The target is an archaeal SWIM-type domain-containing protein: MGLERMSQKAFKLVKQGRVVKMDNDRYEVVGDHGIYTVARNNAGKLHCTCQGFQTRGRCSHVVAVMIYEAERRRRRKKDVEEKWWNMGEF

The starting binder is a nanobody (VHH): QVQLVESGGGLVQAGGSLRLSCAASGFKDSDYHAYWYRQAPGKEREWVAAILKSGGTVEYADSVKGRFTISRDNAKNTVYLQMNSLKPEDTAVYYCYVRDSRVYWGQGTQVTVSA

The two are predicted to dock like this:
Amino acid sequence: MGLERMSQKAFKLVKQGRVVKMDNDRYEVVGDHGIYTVARNNAGKLHCTCQGFQTRGRCSHVVAVMIYEAERRRRRKKDVEEKWWNMGEF
Amino acid sequence: QVQLVESGGGLVQAGGSLRLSCAASGFKDSDYHAYWYRQAPGKEREWVAAILKSGGTVEYADSVKGRFTISRDNAKNTVYLQMNSLKPEDTAVYYCYVRDSRVYWGQGTQVTVSA
């Protein structure tokens, strides 16, 4: 699977609510054919239990988690800005 | 303790309809994502539909979009899959999967669609 197709699939997984955050920066991804765990190793790199990742070192599930994390970081920043507005501090 | 009980499977002719139920006992509220998977003989299990936590979005696999509807009744802690315009290729064991902090699977219910 090429990077562009992998990215398209990853965006779809996030949009469809199939990336679920667990405890300790561990994620579960509800894939097309199974449910996989994505977690960070000691070096901070994401790993997946799917065979595609075990074989090739990359998969749409890891990319989906990266997208999920980026979107949550953006939403947290927006929520903080809205909280400041609602508190009347500006 | 959470338990999932699927029901509503059966034999139906092509073009027919079935409604699957997944009763989730042991949950305190509707704070869970729910999914349907299916597995046909000799094939890998495949995702069919998702319904996210309370007030959540519904999503479908392309192969069932427009024909299947996932819904939930929070008062009964039950997730439904309404399957319309059924085709022989929809023949499979259908599984309910529920996710909160723990993972729960049902034992499956058989759907058989004859030509």

The site spans the target's helical Lys12 and Gln16, strand residues Val20, Met22, Glu28, Val30 and Ile35, and the loops around Gly17 and Asp32. The nanobody meets it with its three CDR loops and several framework residues, including Tyr37, Trp47 and Trp105. Numbering is sequential along each chain and follows no antibody scheme. All structures and binding effects described here are predictions, and none has been measured.

## Variant 1: E59I + R99K

In the starting design, binder Glu59 lies against target Gln16, while Arg99 in CDR3 covers target Val20 and Met22 and forms a salt bridge with Glu28. The variant ranks lower and has no reliable binding pose. Lysine keeps the charge but may not match arginine's reach and flat guanidinium group, although either substitution could be responsible.

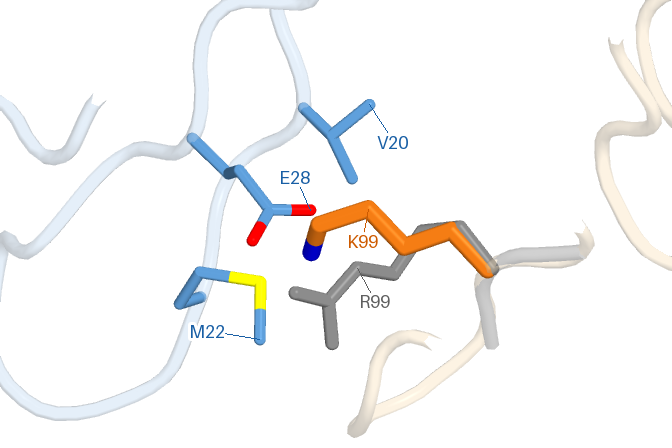
R99K overlaid on the earlier pose, with the old side chain gray, the new one orange, and target Val20, Met22 and Glu28 blue. The close-ups each come from a single predicted structure, whose polar contacts are dashed; the text goes by what most predictions agree on, which may be fewer bonds.

## Variant 2: H33Y + R99G

Binder His33 in CDR1 only grazes target Val20, beside the patch held by Arg99. This pair ranks lower than the starting design. The complex cannot be modelled with confidence, suggesting that a larger ring at 33 does not make up for removing the arginine side chain.

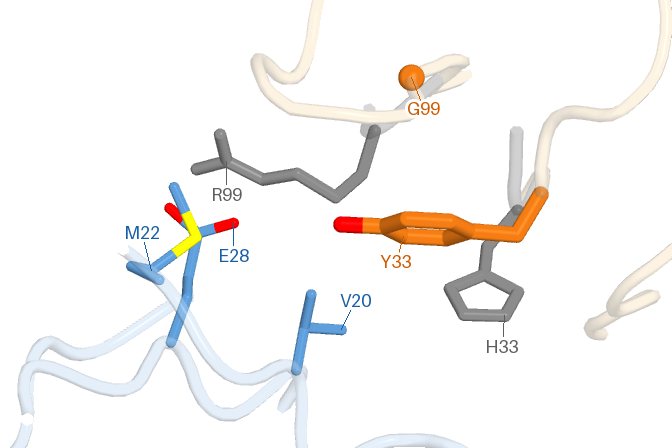
R99G and H33Y overlaid on the earlier pose, with target Val20, Met22 and Glu28.

## Variant 3: V103A

Val103 in CDR3 makes only marginal contact with target Glu28. With alanine here, the design ranks much higher and becomes the current lead. Ala103 is just as peripheral, so the contacts do not explain the gain; losing a branched side chain may let CDR3 settle more easily.

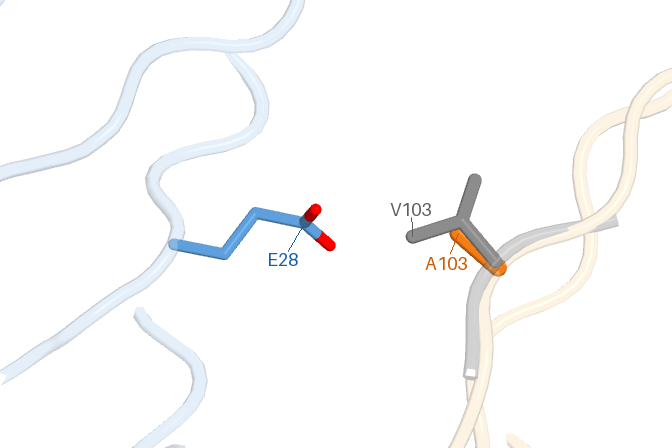
V103A beside target Glu28.

## Variant 4: T57K

Thr57 in CDR2 has no lasting contact with the target. The variant ranks about level with the current lead and is not carried forward. Lys57 adds a hydrogen bond to the backbone of target Lys15, perhaps worth little because it restrains a flexible, well-solvated side chain.

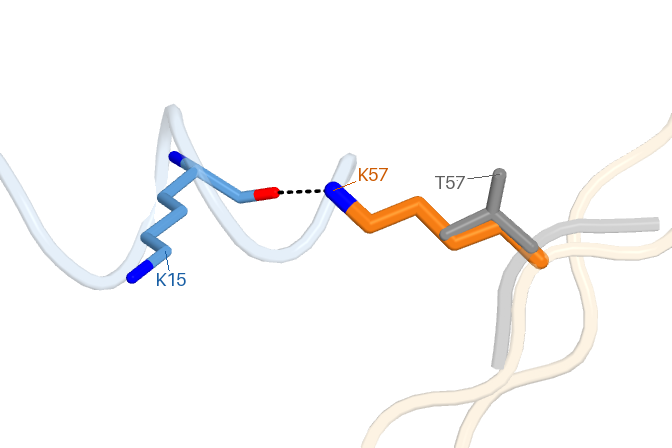
T57K with target Lys15.

## Variant 5: L52D + A103N

Leu52 in CDR2 rests on target Gly17, and binder Ala103 sits at the edge of target Glu28. The result ranks much lower, with no dependable pose. Placing a carboxylate against the target loop or restoring bulk at 103 could each be costly, and the two effects cannot be separated.

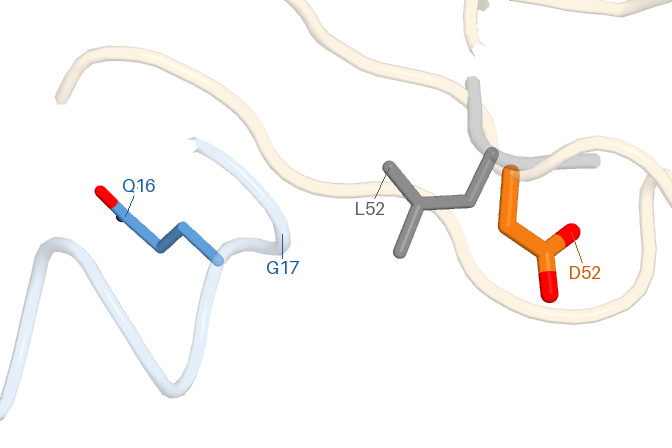
L52D with target Gln16 and Gly17.

## Variant 6: H33N + R99N

In the current lead, binder His33 and Arg99 both contact target Val20, and the arginine also engages Met22 and Glu28. The double asparagine variant ranks lower. Asn33 only brushes target Gly17 and Val20, while Asn99 keeps Met22 and hydrogen-bonds to Glu28. Poorer coverage of Val20 and the lost charge pairing are the likely costs.

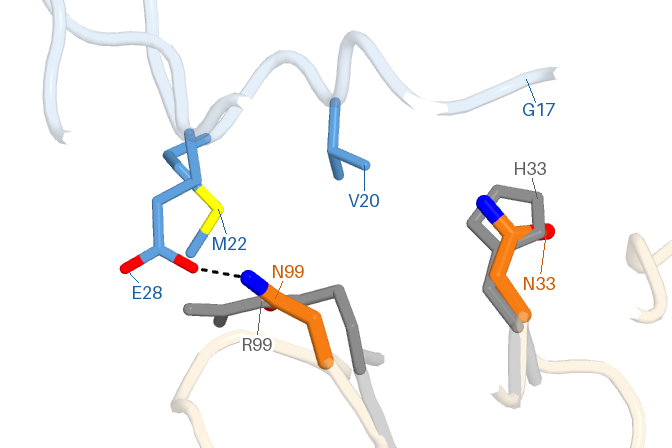
R99N and H33N with target Gly17, Val20, Met22 and Glu28.

## Variant 7: L52N + R99N

These substitutions replace binder Leu52, which contacts target Gly17, and Arg99, the salt-bridge partner of target Glu28. Together they rank much lower. No trustworthy pose emerges, possibly because the CDR2 and CDR3 contacts are disturbed at once.

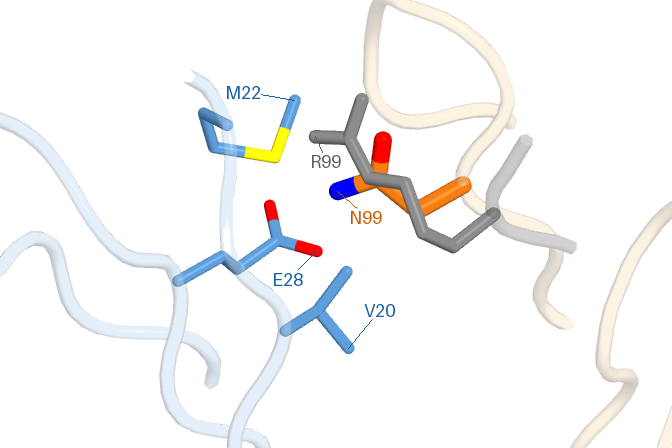
R99N overlaid on the earlier pose, with target Val20, Met22 and Glu28.

## Variant 8: Y35N + R99K

Tyr35 in CDR1 hydrogen-bonds to the backbone of target Gly17 and leans on Val30, while binder Arg99 pairs with target Glu28. The variant ranks far below the current lead, and its placement is uncertain. Asparagine is probably too short to span both of the tyrosine's contacts, though the lysine may contribute to the loss.

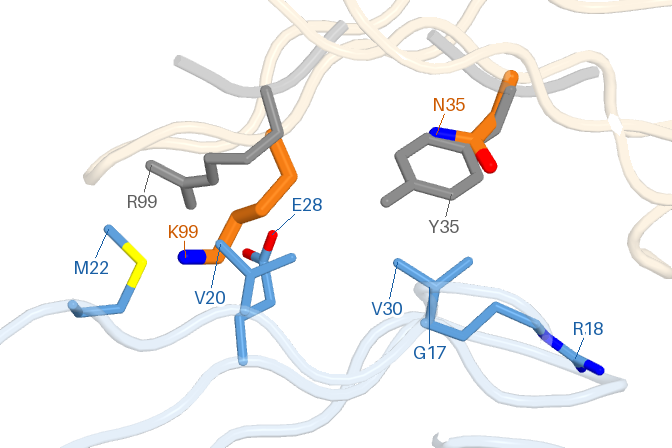
R99K and Y35N overlaid on the earlier pose, near target Gly17, Val20, Glu28 and Val30.

## Variant 9: Y35N + Y97F

Binder Tyr35 links target Gly17 and Val30, and Tyr97 in CDR3 hydrogen-bonds to target Glu28 while lying against it and Ile35. Replacing both gives a design that ranks much lower, without a convincing pose. Phenylalanine keeps the ring but cannot make the hydroxyl's hydrogen bond; what that adds to the effect of Y35N is unresolved.

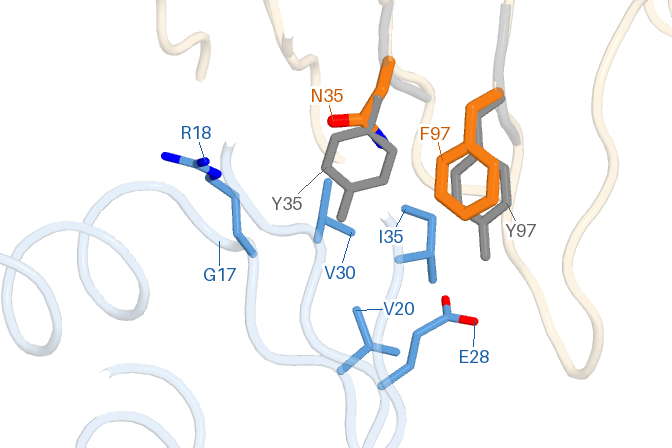
Y97F and Y35N overlaid on the earlier pose, near target Gly17, Glu28, Val30 and Ile35.

## Variant 10: R99G

Here binder Arg99, which contacts target Val20, Met22 and Glu28, changes alone. Glycine ranks much lower. It scarcely reaches Val20, and new contacts from binder Tyr35 to target Val20 and binder Trp47 to target Val30 do not compensate. This isolates the arginine's contribution, which probably comes from combining nonpolar packing with a complementary charge.

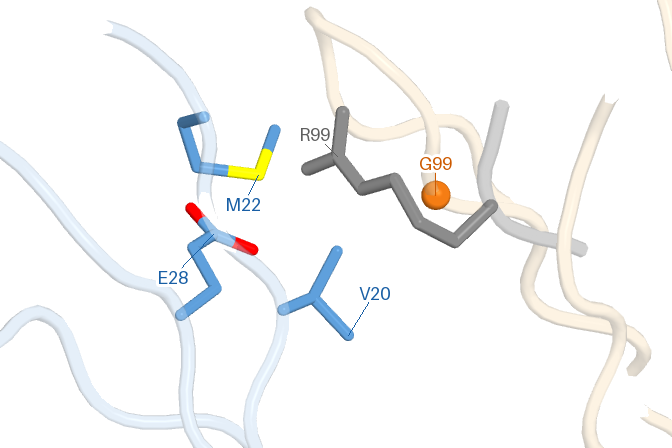
R99G with target Val20, Met22 and Glu28.

## Variant 11: H33L + Y35M

Both positions are in CDR1, where His33 contacts target Val20 and Tyr35 contacts target Gly17 and Val30. The variant ranks much lower and cannot be placed reliably. Neither new side chain can donate a hydrogen bond, which suggests that hydrophobic bulk alone is insufficient beside the target loop.

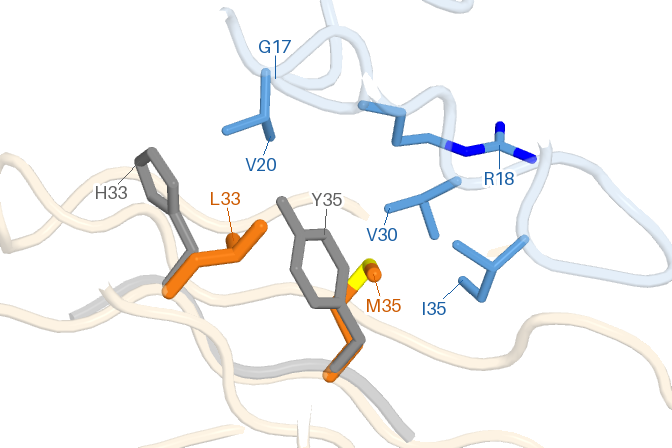
Y35M and H33L overlaid on the earlier pose, near target Gly17, Val20 and Val30.

## Variant 12: Y97A

Binder Tyr97 engages both target Glu28 and Ile35. Trimmed to alanine, the design ranks much lower and has no well-defined pose. The single substitution points to a need for this side chain, presumably because a methyl group can neither fill the ring's space nor bond to the carboxylate.

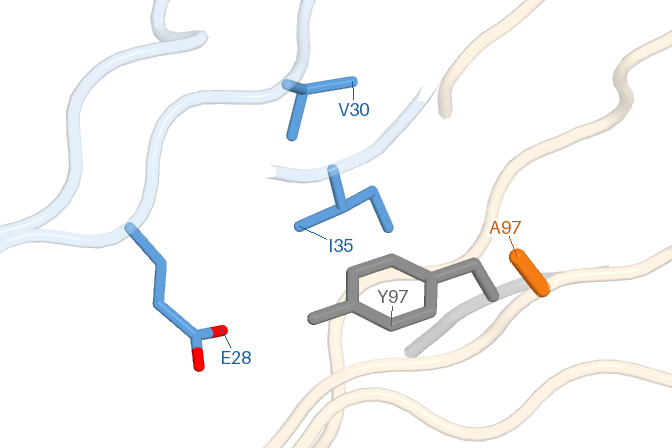
Y97A with target Glu28, Val30 and Ile35.

## Variant 13: K53S + V58P

Neither Lys53 nor Val58 in CDR2 contacts the target consistently. The pair ranks higher and joins V103A in the current lead. Ser53 and Pro58 also make no stable contact, leaving the gain unexplained at the interface. Proline may restrict the backbone usefully, or removing a positive charge may help.

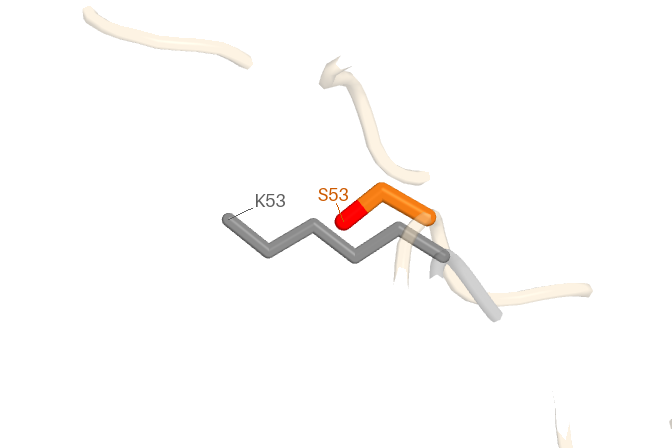
K53S, with no target residue close enough to show.

## Variant 14: L52S + T57K

Binder Leu52 sits on target Gly17, whereas Thr57 has no regular partner. The ranking is essentially unchanged, and the current lead stays. Ser52 gives up the Gly17 contact, Lys57 grazes target Glu89, and binder Arg99 gains packing against target Glu28. Leucine therefore appears dispensable at 52, at least when its replacement is small.

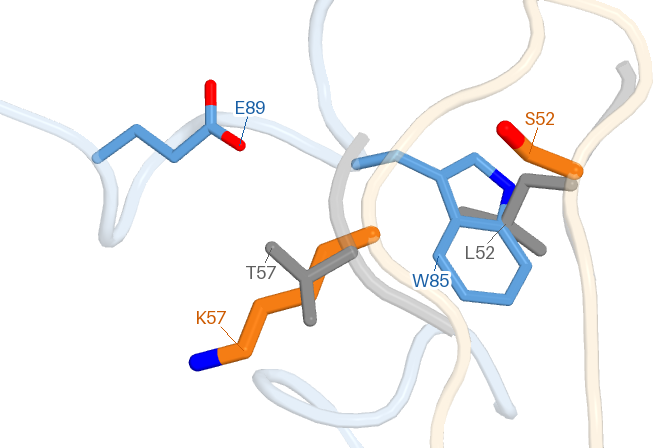
L52S and T57K near target Trp85 and Glu89, with the earlier binder overlaid on the new pose.

## Variant 15: L52S + G56N

Binder Leu52, on target Gly17, now changes together with Gly56, a CDR2 residue without a stable contact. This combination ranks higher and becomes the current lead. Binder Ser52, Ser54 and Asn56 all hydrogen-bond to target Glu89. Ser52 also contacts target Phe90, binder His33 trades target Val20 for Phe90, and binder Tyr35 gains target Arg18.

Small hydrogen-bond donors seem to form a cradle for the target's C-terminal end. Since L52S brings no gain alongside T57K, the benefit plausibly depends on Asn56, alone or in cooperation with the serine.

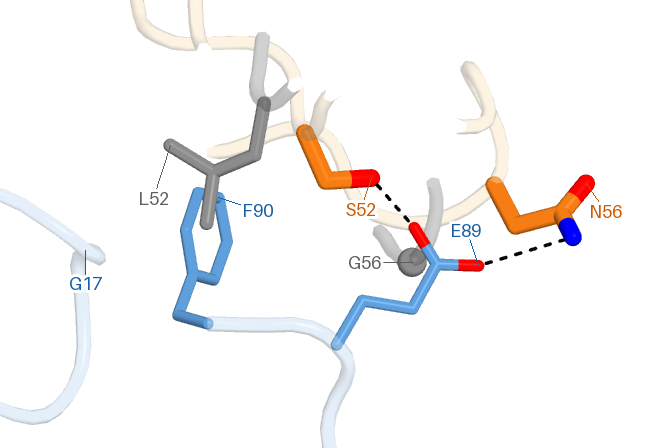
L52S and G56N with target Gly17, Glu89 and Phe90.

## Variant 16: G55D

Binder Gly55 lies between Ser54 and Asn56 and has no persistent target contact. Aspartate here ranks lower. It finds no partner, binder Ser52 loses target Glu89, and binder His33 returns from target Phe90 to Val20. Repulsion of Glu89 is possible, as is a change in the shape of the loop.

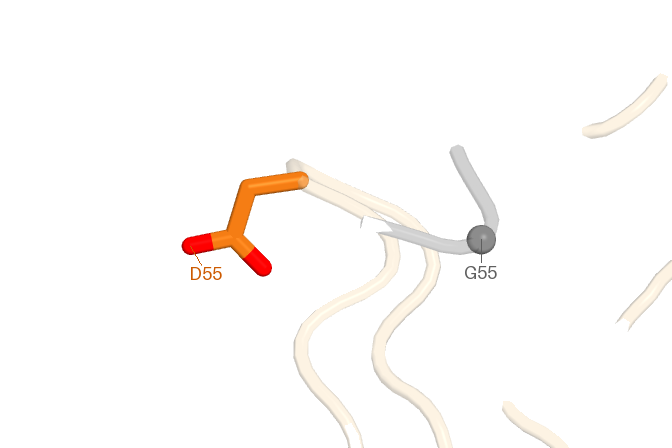
G55D, with the earlier binder overlaid on the new pose and no target residue near enough to show.

## Variant 17: G55R

The same noncontacting Gly55 now takes a positive side chain. This variant also ranks lower. Arg55 hydrogen-bonds to the backbone of target Val14 and lies against Lys15, yet binder Ser52 and His33 lose the same contacts as with aspartate. Similar losses with opposite charges suggest that the loop depends on glycine's small size or backbone freedom.

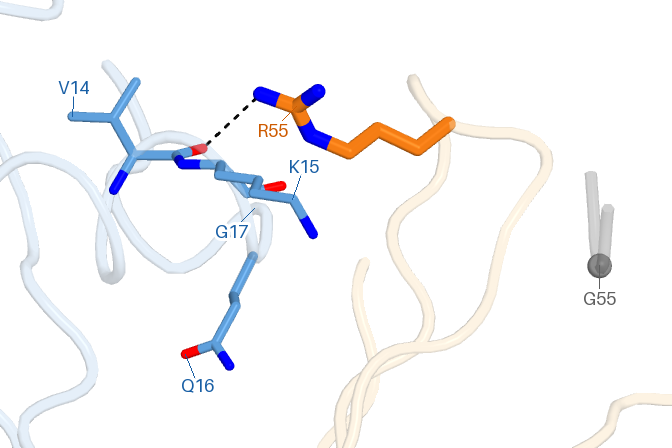
G55R near target Val14, Lys15, Gln16 and Gly17, with the earlier binder overlaid on the new pose.

## Variant 18: Y35L + S54K

Binder Tyr35 contacts target Gly17, Arg18 and Val30, and binder Ser54 hydrogen-bonds to target Glu89. The variant ranks much lower, with no credible pose. Leucine cannot reproduce the tyrosine's hydrogen bond, and lysine may be too long for the compact arrangement around Glu89 despite its complementary charge.

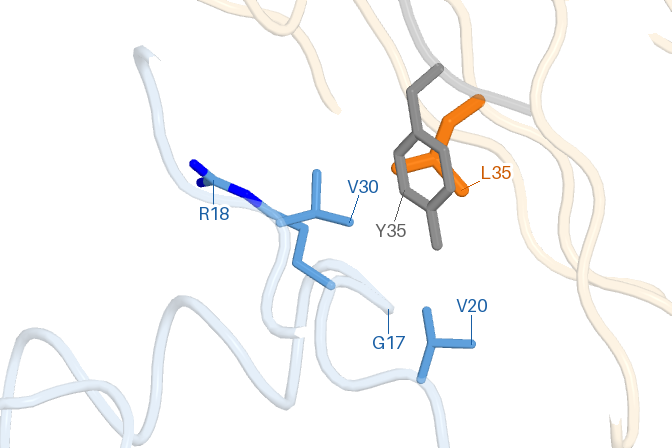
Y35L with target Gly17, Arg18, Val20 and Val30.

## Variant 19: Y97W + R99N

Binder Tyr97 and Arg99 converge on target Glu28 and also contact Ile35 and Met22, respectively. Their joint replacement ranks much lower and leaves the binding geometry uncertain. A bulkier ring and a short neutral amide probably cannot hold Glu28 in the same way, though their separate effects are unknown.

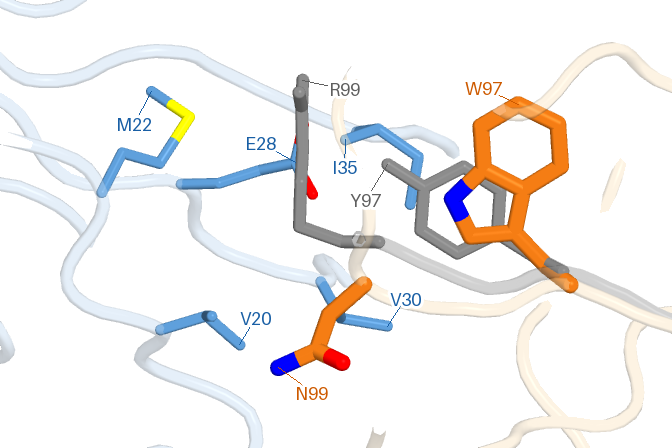
R99N and Y97W overlaid on the earlier pose, near target Met22, Glu28 and Ile35.

## Final design and target preferences

The best design is variant 15, which carries L52S + K53S + G56N + V58P + V103A. It ranks much higher than the starting nanobody and has a confidently predicted interface.

Its sequence is: QVQLVESGGGLVQAGGSLRLSCAASGFKDSDYHAYWYRQAPGKEREWVAAISSSGNTPEYADSVKGRFTISRDNAKNTVYLQMNSLKPEDTAVYYCYVRDSRAYWGQGTQVTVSA

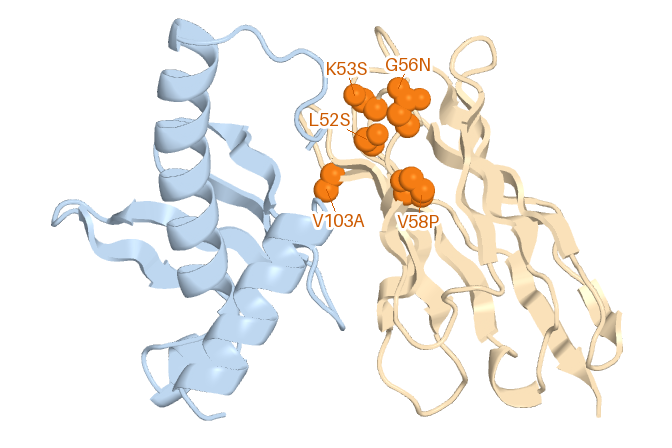
The final complex, with the target pale blue, the binder pale orange, and side chains that differ from the start as orange spheres.

The predictions favor a binder core whose side chains both pack and make polar bonds: Tyr35 against target Gly17, Arg18 and Val30, Tyr97 against Glu28 and Ile35, and Arg99 against Met22 and Glu28. Single substitutions support Tyr97 and Arg99, whereas the evidence for Tyr35 comes only from pairs.

The framework completes the modelled interface, although these positions are untested. Binder Tyr37 and Trp105 cover target Ile35, Trp47 meets target Gln16, Arg18 and Asp32, Glu44 and Arg45 engage target His33, and Asp62 pairs with target Lys12.

Around this core, the predictions favor alanine at binder position 103, Ser53 together with Pro58, and small hydrogen-bond donors at 52, 54 and 56 facing target Glu89, with glycine retained at 55. They disfavor shortening the core side chains, removing their polar groups, or placing either charge at 55. An added peripheral hydrogen bond is not in itself expected to strengthen binding, particularly when it comes at the expense of existing contacts.